Sequence changes in a nanobody against the nickel metallochaperone HypA

The target is HypA from Corynebacterium diphtheriae, a metallochaperone that helps deliver nickel during hydrogenase maturation; the chain shown may be one domain of it. Everything said here about structure and binding comes from computation, and no assay stands behind it.

Target sequence: MHELGLLSGVVSATESTIPSGKNRRVLRIALRVGARSGAIPEALEGAWPIASSGSACDGAELLIDFLDSIGGCNTVVLN

The site lies mostly on helices, which supply His2, Glu3 and Leu4 from one stretch and Glu42, Ala43, Glu45, Gly46, Ala47, Pro49 and Ile50 from another. Loop residues Met1, Gly38, Ile40 and Ser53 complete it. The surface is largely nonpolar, with acidic side chains at Glu3, Glu42 and Glu45.

The binder is a nanobody of 112 residues, numbered sequentially along the chain.

Starting binder sequence: EVQLVESGGGLVQAGGSLRLSCVASGITIEDHILAWYRQPPGNERDWVATIFEDKTAYADSVKGRFTVSRDNAKNTLYLQMNSLEPEDTATYYCWDFDTRIWGQGTLVTVSS

Predicted starting complex, target first:
């Protein structure tokens, strides 16, 4: 539930960064998650395939870094 | 009280099959996101498979060999494991995303 909603937002934000007129597949995403977000690393891993399916992020590797200093998440496309 | 109880683990030879069950009590799992994870001896817990509604997803290492399913009438999640390899040796856990509850685990040992 919580993880699926967060990851759906990651997919949406990532897709918004793809330049108009380009059809690019995302290979790898770095996700920085605030420690107070309530998200659990194992649950993010398990929900990611469901959240990313059928999107530009389908099949992409999710790299997760938990940070004490942020309250939300940041997404960086790595390839 | 809400509980998830895994069963069906045991010792099996490489190439063999096992079916794991995860019986839920205190909740109804019908609309939940459910997953199997495994923890190999001395290692971190790894994702295996997720089921949500009619969607399933699998870790690459088990794709084609493992099948996740559920029986809503029995309030039970299943993992059918075929073509088992020694690398599949682990304690297997079920997880419910909605209640955020783990089961106690069931040990699968695959011998060569």
């Amino acid at each position: 539930m919580h993880e699926l909603g967060l990851l759906s937002g990651v997919v949406s934000a990532t897709e918004s960064t793809i330049p108009s007129g380009k059809n690019r597949r995302v290979l790898r995403i770095a996700l920085r998650v605030g420690a107070r977000s309530g998200a659990i690393p194992e649950a993010l891993e398990g929900a990611w395939p469901i959240a990313s399916s059928g999107s530009a992020c389908d099949g992409a590797e999710l790299l997760i870094d938990f940070l004490d200093s942020i309250g939300g998440c940041n997404t960086v496309v790595l390839n | 009280e809400v509980q998830l109880v895994e069963s069906g683990g045991g010792l099996v030879q490489a190439g063999g099959s096992l079916r794991l069950s995860c019986v839920a009590s205190g909740i109804t799992i019908e609309d939940h996101i459910l997953a199997w994870y495994r923890q190999p001896p001395g290692n971190e817990r790894d994702w295996v498979a997720t089921i949500f509604e009619d969607k399933t997803a699998y870790a690459d290492s088990v794709k084609g060999r493992f099948t996740v399913s559920r029986d809503n009438a029995k309030n039970t999640l299943y993992l059918q494991m075929n073509s088992l390899e020694p690398e599949d040796t682990a304690t297997y856990y079920c997880w419910d995303f909605d209640t955020r509850i783990w089961g106690q685990g069931t040990l699968v040992t695959v011998s060569s």

In the starting model, Ile33 in CDR1 packs against the target's Leu4. In CDR2, Thr50 hydrogen-bonds through its side chain to the backbone of Gly46 and touches Ile50, Phe52 also meets Ile50, and Ala57 rests on Pro49. In CDR3, Trp95 and Phe97 cover the helix around Ala43, while Arg100 reaches Glu3. Framework residues Tyr37, Trp47 and Trp102 contact the stretch from Glu42 to Pro49. This design is the first parent.

Trial 1 makes the change R100L. In the parent, Arg100 forms a salt bridge with the target's Glu3 and a hydrogen bond to the backbone of Gly38. Swapping in R100L will leave, by prediction, a much weaker binder of the target, and the parent stays. The model gives no reliable placement for Leu100. The likely reason is charge: leucine has none to offer Glu3.

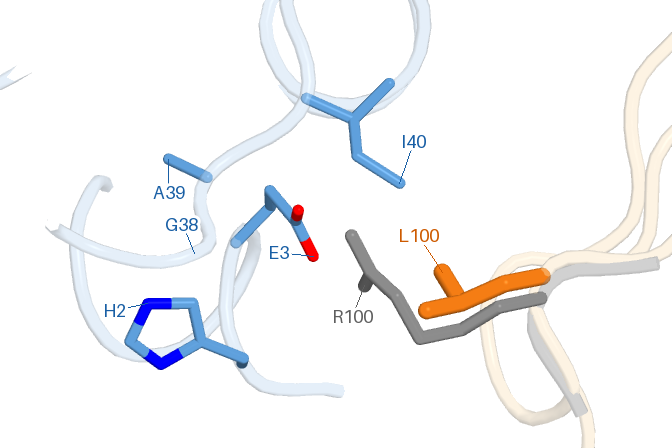
R100L in close-up, with the old side chain in gray, the new one in orange and the target's His2, Glu3, Gly38, Ala39 and Ile40 in blue. Here and below, any dashes link polar atoms that lie close in one sampled model; the discussion ignores those that don't recur across predictions.

Trial 2 makes the change T50H. Thr50 sits in CDR2, where its side chain hydrogen-bonds to the backbone of the target's Gly46 and packs against Ile50. Against the parent, T50H likely loses on binding, and by a wide margin, so the parent is kept. No trustworthy position emerges for His50. Histidine is much bulkier than threonine, and perhaps there is too little room for it here.

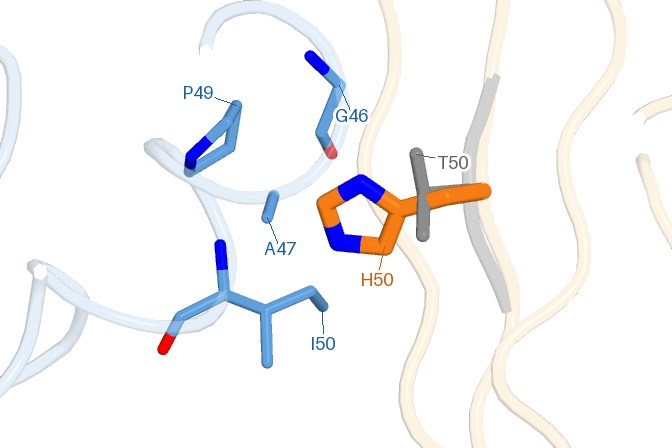
T50H laid onto the earlier design's pose, near the target's Gly46, Ala47, Pro49 and Ile50.

Trial 3 returns to CDR3 with the change R100N, again replacing the arginine that pairs with Glu3 and hydrogen-bonds to the backbone of Gly38. R100N is predicted to be strongly unfavorable for binding, and the parent is unchanged. The pose of Asn100 is too uncertain to read contacts from. Asparagine is polar but uncharged, so the loss plausibly reflects the missing salt bridge.

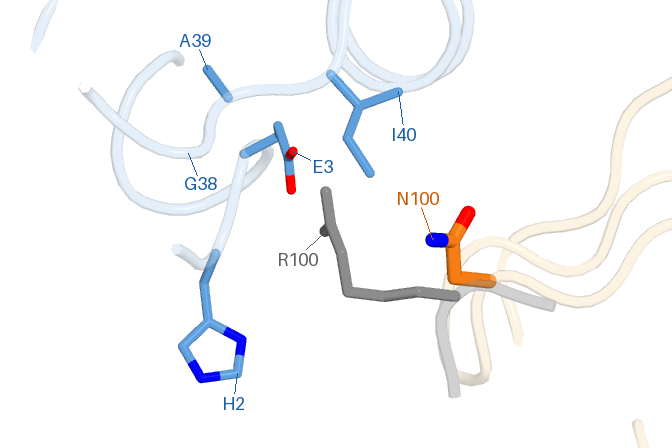
R100N in close-up, with the target's His2, Glu3, Gly38, Ala39 and Ile40.

Trial 4 makes the change F97Y. Phe97, in CDR3, packs against the target's Ala43, Gly46 and Ala47. Checked in silico, F97Y looks like a binder downgrade, and the parent stands. Where Tyr97 settles cannot be said with confidence. Tyrosine keeps the aromatic ring but adds a polar hydroxyl, which may sit poorly against so nonpolar a surface.

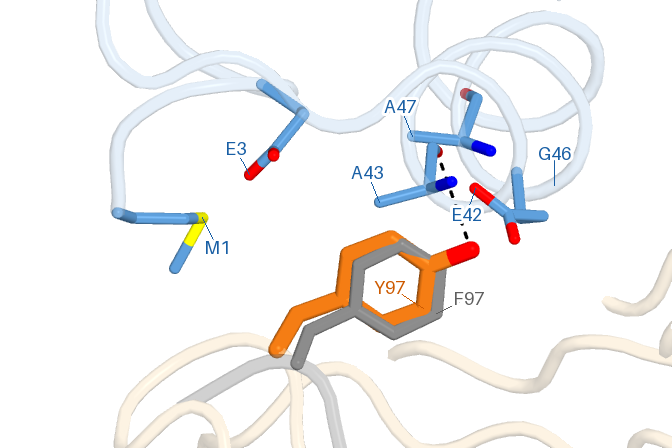
F97Y in close-up, with the target's Met1, Glu3, Glu42, Ala43, Gly46 and Ala47.

Trial 5 makes the change T50V, at the threonine that hydrogen-bonds to the backbone of Gly46 and touches Ile50. Swapping in T50V will leave, according to the prediction, a weaker binder of the target; the parent remains. The model does not place Val50 securely. Valine is close to threonine in size but has no hydroxyl, so the lost hydrogen bond is a reasonable suspect.

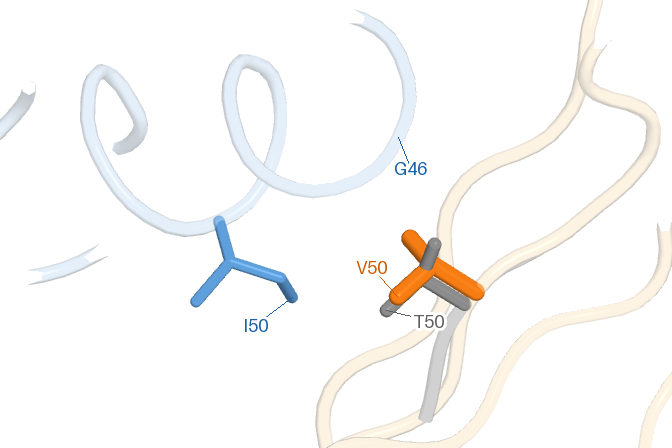
T50V in close-up, with the target's Gly46 and Ile50.

Trial 6 makes the change F97M, at the phenylalanine that covers Ala43, Gly46 and Ala47. Against the parent, F97M likely wins on binding, and the design carrying Met97 becomes the new parent. Met97 now packs against the target's Met1 and Gly46. Elsewhere, Ile33 gains contact with Met1 and Trp95 with Glu42. Methionine keeps the position large and nonpolar, though the contacts alone do not show why it should surpass phenylalanine.

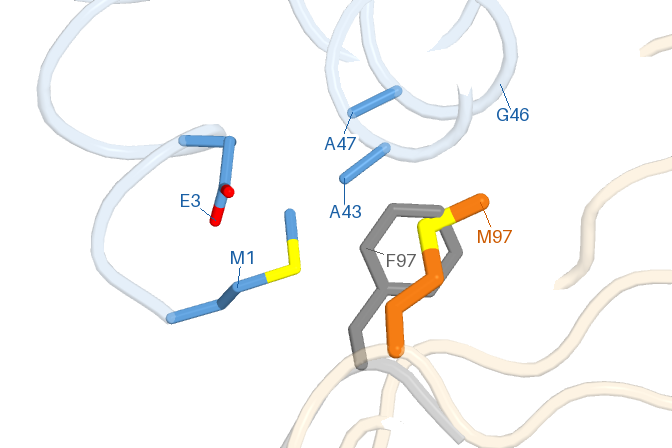
F97M in close-up, with the target's Met1, Glu3, Ala43, Gly46 and Ala47.

Trial 7 makes the change R100A. In the new parent, Arg100 keeps its salt bridge with Glu3 and its hydrogen bond to the backbone of Gly38, and also packs against Ile40. R100A is, by computation, highly unfavorable for binding, and the parent is retained. Ala100 holds no steady contact with the target. Its small, uncharged side chain probably cannot replace anything the arginine does.

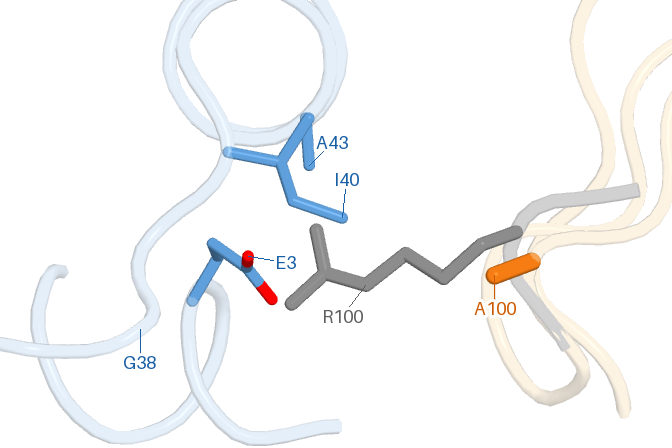
R100A in close-up, with the target's Glu3, Gly38, Ile40 and Ala43.

Trial 8 makes the change R100K, at the same arginine with its contacts to Glu3, Gly38 and Ile40. Checked in silico, R100K looks like a wash, and the parent is not replaced. Lys100 keeps the salt bridge with Glu3 and the packing on Ile40 but gives up the hydrogen bond to Gly38, while Trp95 loses its contact with Ile40. The retained positive charge likely accounts for the near-even result.

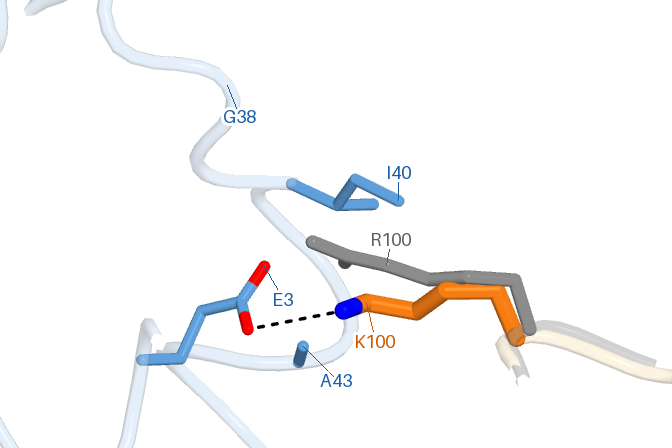
R100K in close-up, with the target's Glu3, Gly38, Ile40 and Ala43.

Trial 9 makes two changes together, M97F and R100E. In the parent, Met97 packs against Met1 and Gly46, and Arg100 contacts Glu3, Gly38 and Ile40. Swapping in M97F with R100E will leave a much weaker binder of the target, the prediction suggests, and the parent stays. Neither new side chain has a dependable pose. Glu100 would bring a negative charge toward the target's own Glu3, a likely source of repulsion, but the pair does not separate the two effects.

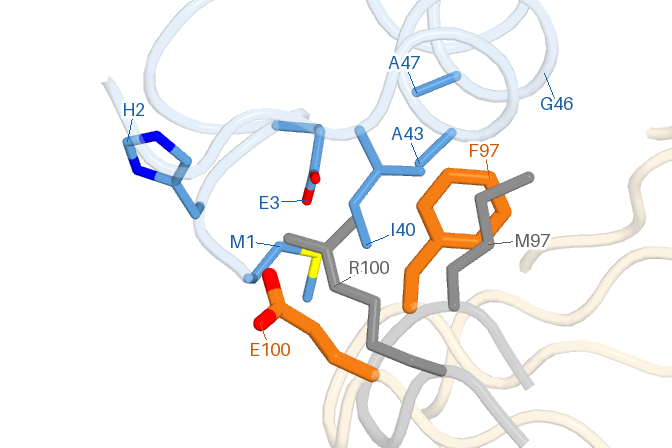
M97F and R100E in close-up, with the target's Met1, His2, Glu3, Ile40, Ala43, Gly46 and Ala47.

Trial 10 also makes two changes, I33M in CDR1 and A57P in CDR2. Ile33 packs against the target's Met1 and Leu4, and Ala57 against Pro49. Against the parent, I33M with A57P likely wins on binding, and the double variant becomes the new parent. Met33 keeps Met1 and Leu4 and adds Ala47 and Ile50; Pro57 keeps Pro49 and adds Ile50. Lys55 also gains Ser53, and Met97 gains Ala43 and Ala47. The larger nonpolar side chains probably cover more of the surface, but the share owed to each is unknown.

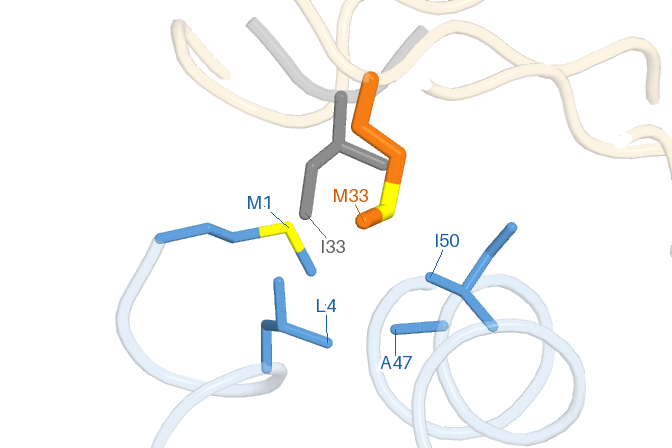
I33M in close-up, with the target's Met1, Leu4, Ala47 and Ile50.

Trial 11 makes the change K55A. Lys55, in CDR2, packs against the target's Ile50 and Ser53. K55A is predicted to be neutral for binding, and the parent is kept. Ala55 only grazes Ile50. The lysine forms no salt bridge in the parent, so its removal may cost little.

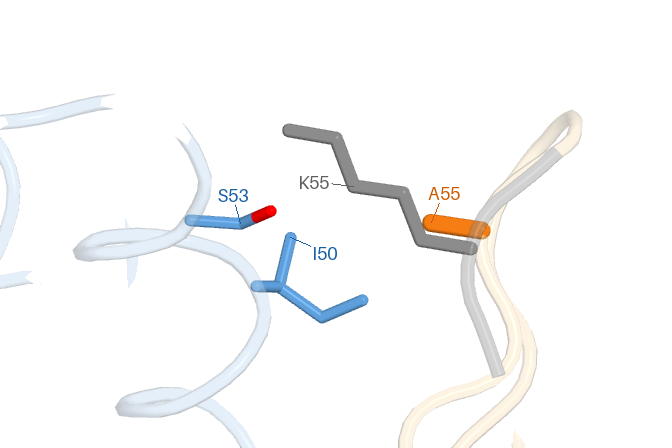
K55A in close-up, with the target's Ile50 and Ser53.

Trial 12 pairs T50P with R100S. Thr50 hydrogen-bonds to the backbone of Gly46 and packs against Ile50, while Arg100 contacts Glu3, Gly38 and Ile40. Checked in silico, the pair looks like a steep binder downgrade, and the parent holds. Pro50 packs against Pro49 and Ile50, but Ser100 has only a slight contact with Ile40. The binder's Arg45 gains a salt bridge with Glu42, and Lys55 a hydrogen bond to the backbone of Ser53; Tyr37 loses its packing on Glu42, and Trp95 its packing on Ile40. The new polar contacts apparently do not make up for losing those of Thr50 and Arg100, whose separate costs stay unresolved.

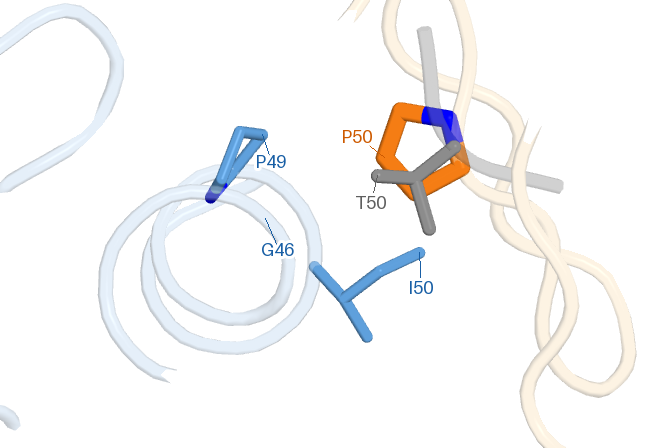
T50P in close-up, with the target's Gly46, Pro49 and Ile50.

Trial 13 makes the changes F52R and P57N, both in CDR2. Phe52 packs against Ile50, and Pro57 against Pro49 and Ile50. Swapping in the pair will leave a weaker binder of the target, as modelled, and the parent stays. Arg52 moves to Leu4, and Asn57 keeps Pro49, adding a hydrogen bond to its backbone, but both lose Ile50. Tyr37 also loses its packing on Glu42, and Lys55 its contact with Ser53. Polar side chains probably suit this nonpolar patch less well, though the two changes cannot be judged separately.

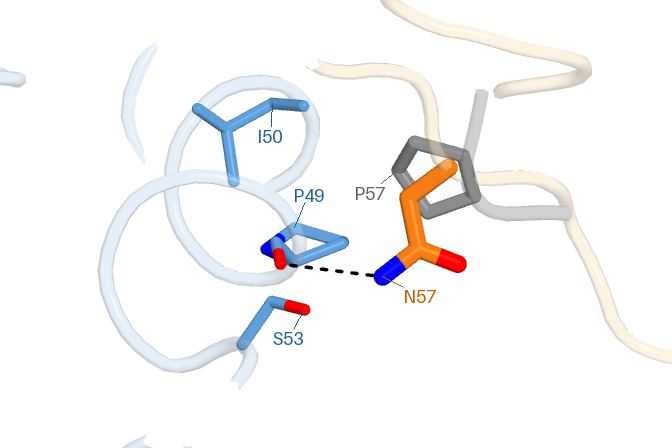
P57N in close-up, with the target's Pro49, Ile50 and Ser53.

Trial 14 makes the change K55E, at the lysine that touches Ile50 and Ser53. Against the parent, K55E likely ties on binding, and the parent is carried forward. Glu55 still packs against Ile50 but no longer meets Ser53. Even reversed charge makes little predicted difference, perhaps because the side chain has no charged partner here.

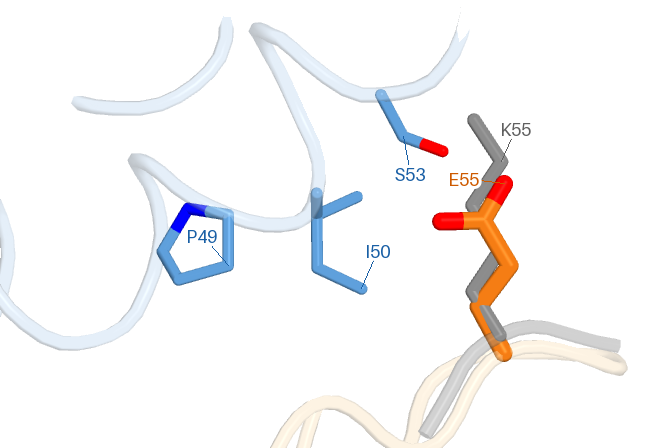
K55E in close-up, with the target's Pro49, Ile50 and Ser53.

Trial 15 makes the change D98F. Asp98, in CDR3, has only a marginal contact with the target's Met1. D98F is neutral for binding, by prediction, and the parent does not change. Phe98 does pack against Met1, as a large nonpolar side chain might, yet the added contact brings no clear gain, and the model does not show why.

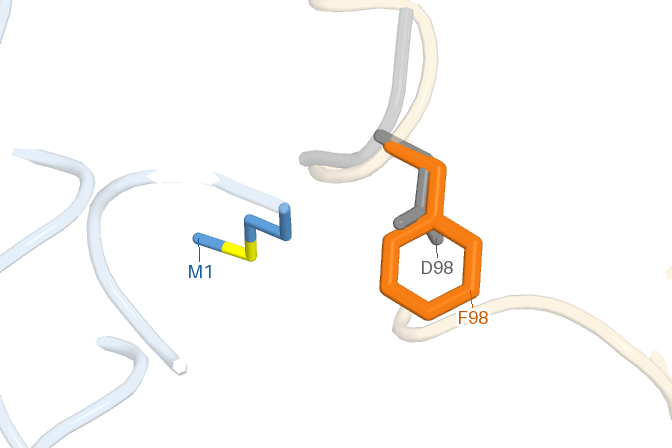
D98F in close-up, with the target's Met1.

Trial 16 makes the change M97F, this time alone and with Met33 and Pro57 in place. Met97 packs against Met1, Ala43, Gly46 and Ala47. Checked in silico, M97F looks like a binder upgrade, and this design becomes the parent. Phe97 touches the same four target residues. Phe52 and Asp98 both gain packing on Met1, while Trp95 loses Glu42. The preference at position 97 has reversed since trial 6, which suggests that it depends on the surrounding residues, but the contacts do not explain how.

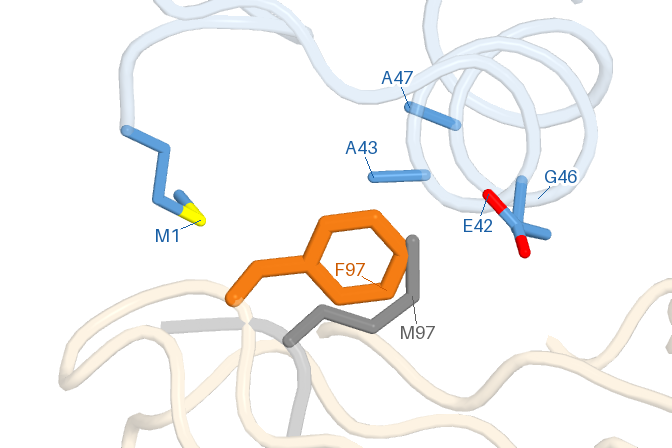
M97F in close-up, with the target's Met1, Glu42, Ala43, Gly46 and Ala47.

The design from trial 16 is the best overall, and is predicted to bind far better than the starting one. Since position 97 is phenylalanine again, the two differ only by I33M and A57P. Confidence in the modelled interface is moderate.

Final binder sequence: EVQLVESGGGLVQAGGSLRLSCVASGITIEDHMLAWYRQPPGNERDWVATIFEDKTPYADSVKGRFTVSRDNAKNTLYLQMNSLEPEDTATYYCWDFDTRIWGQGTLVTVSS

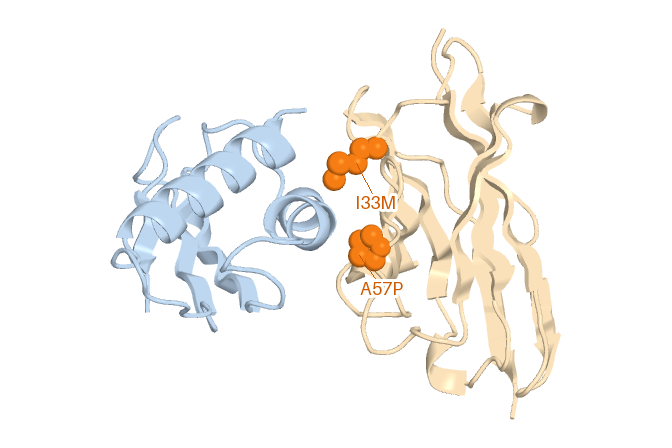
The whole final complex, with the target in pale blue, the binder in pale orange and the side chains that differ from the start as orange spheres.

Taken together, the predictions favor a binder that sets one positive charge against Glu3 and covers the rest of the site with nonpolar side chains. Position 100 is the most demanding. Arginine and lysine perform about equally there, whereas leucine, asparagine and alanine each cost a great deal; serine and glutamate appear only in pairs that also fall far behind. Position 50 favors threonine, small and able to hydrogen-bond to the backbone of Gly46. Histidine and valine both lose, and proline fares badly in company with R100S.

Position 97 calls for a large nonpolar side chain over Ala43, Gly46 and Ala47. Phenylalanine or methionine can lead, depending on the rest of the binder, while tyrosine is disfavored in the one setting tried. Methionine at 33 and proline at 57 are favored as a pair, reaching Ile50 together, with their separate merits untested. Phenylalanine at 52 also seems worth keeping near Ile50, since the polar pair F52R and P57N is predicted to weaken binding, though neither change is tested alone.

Positions 55 and 98 are tolerant: lysine, alanine and glutamate are nearly equivalent at the first, as are aspartate and phenylalanine at the second, which leaves both open to changes made for other reasons. Tyr37, Trp47, Trp95 and Trp102 contact the target in the final model but are never varied, so their importance remains an assumption. What the predictions advise against most clearly is giving up the positive charge opposite Glu3, followed by disturbing Thr50.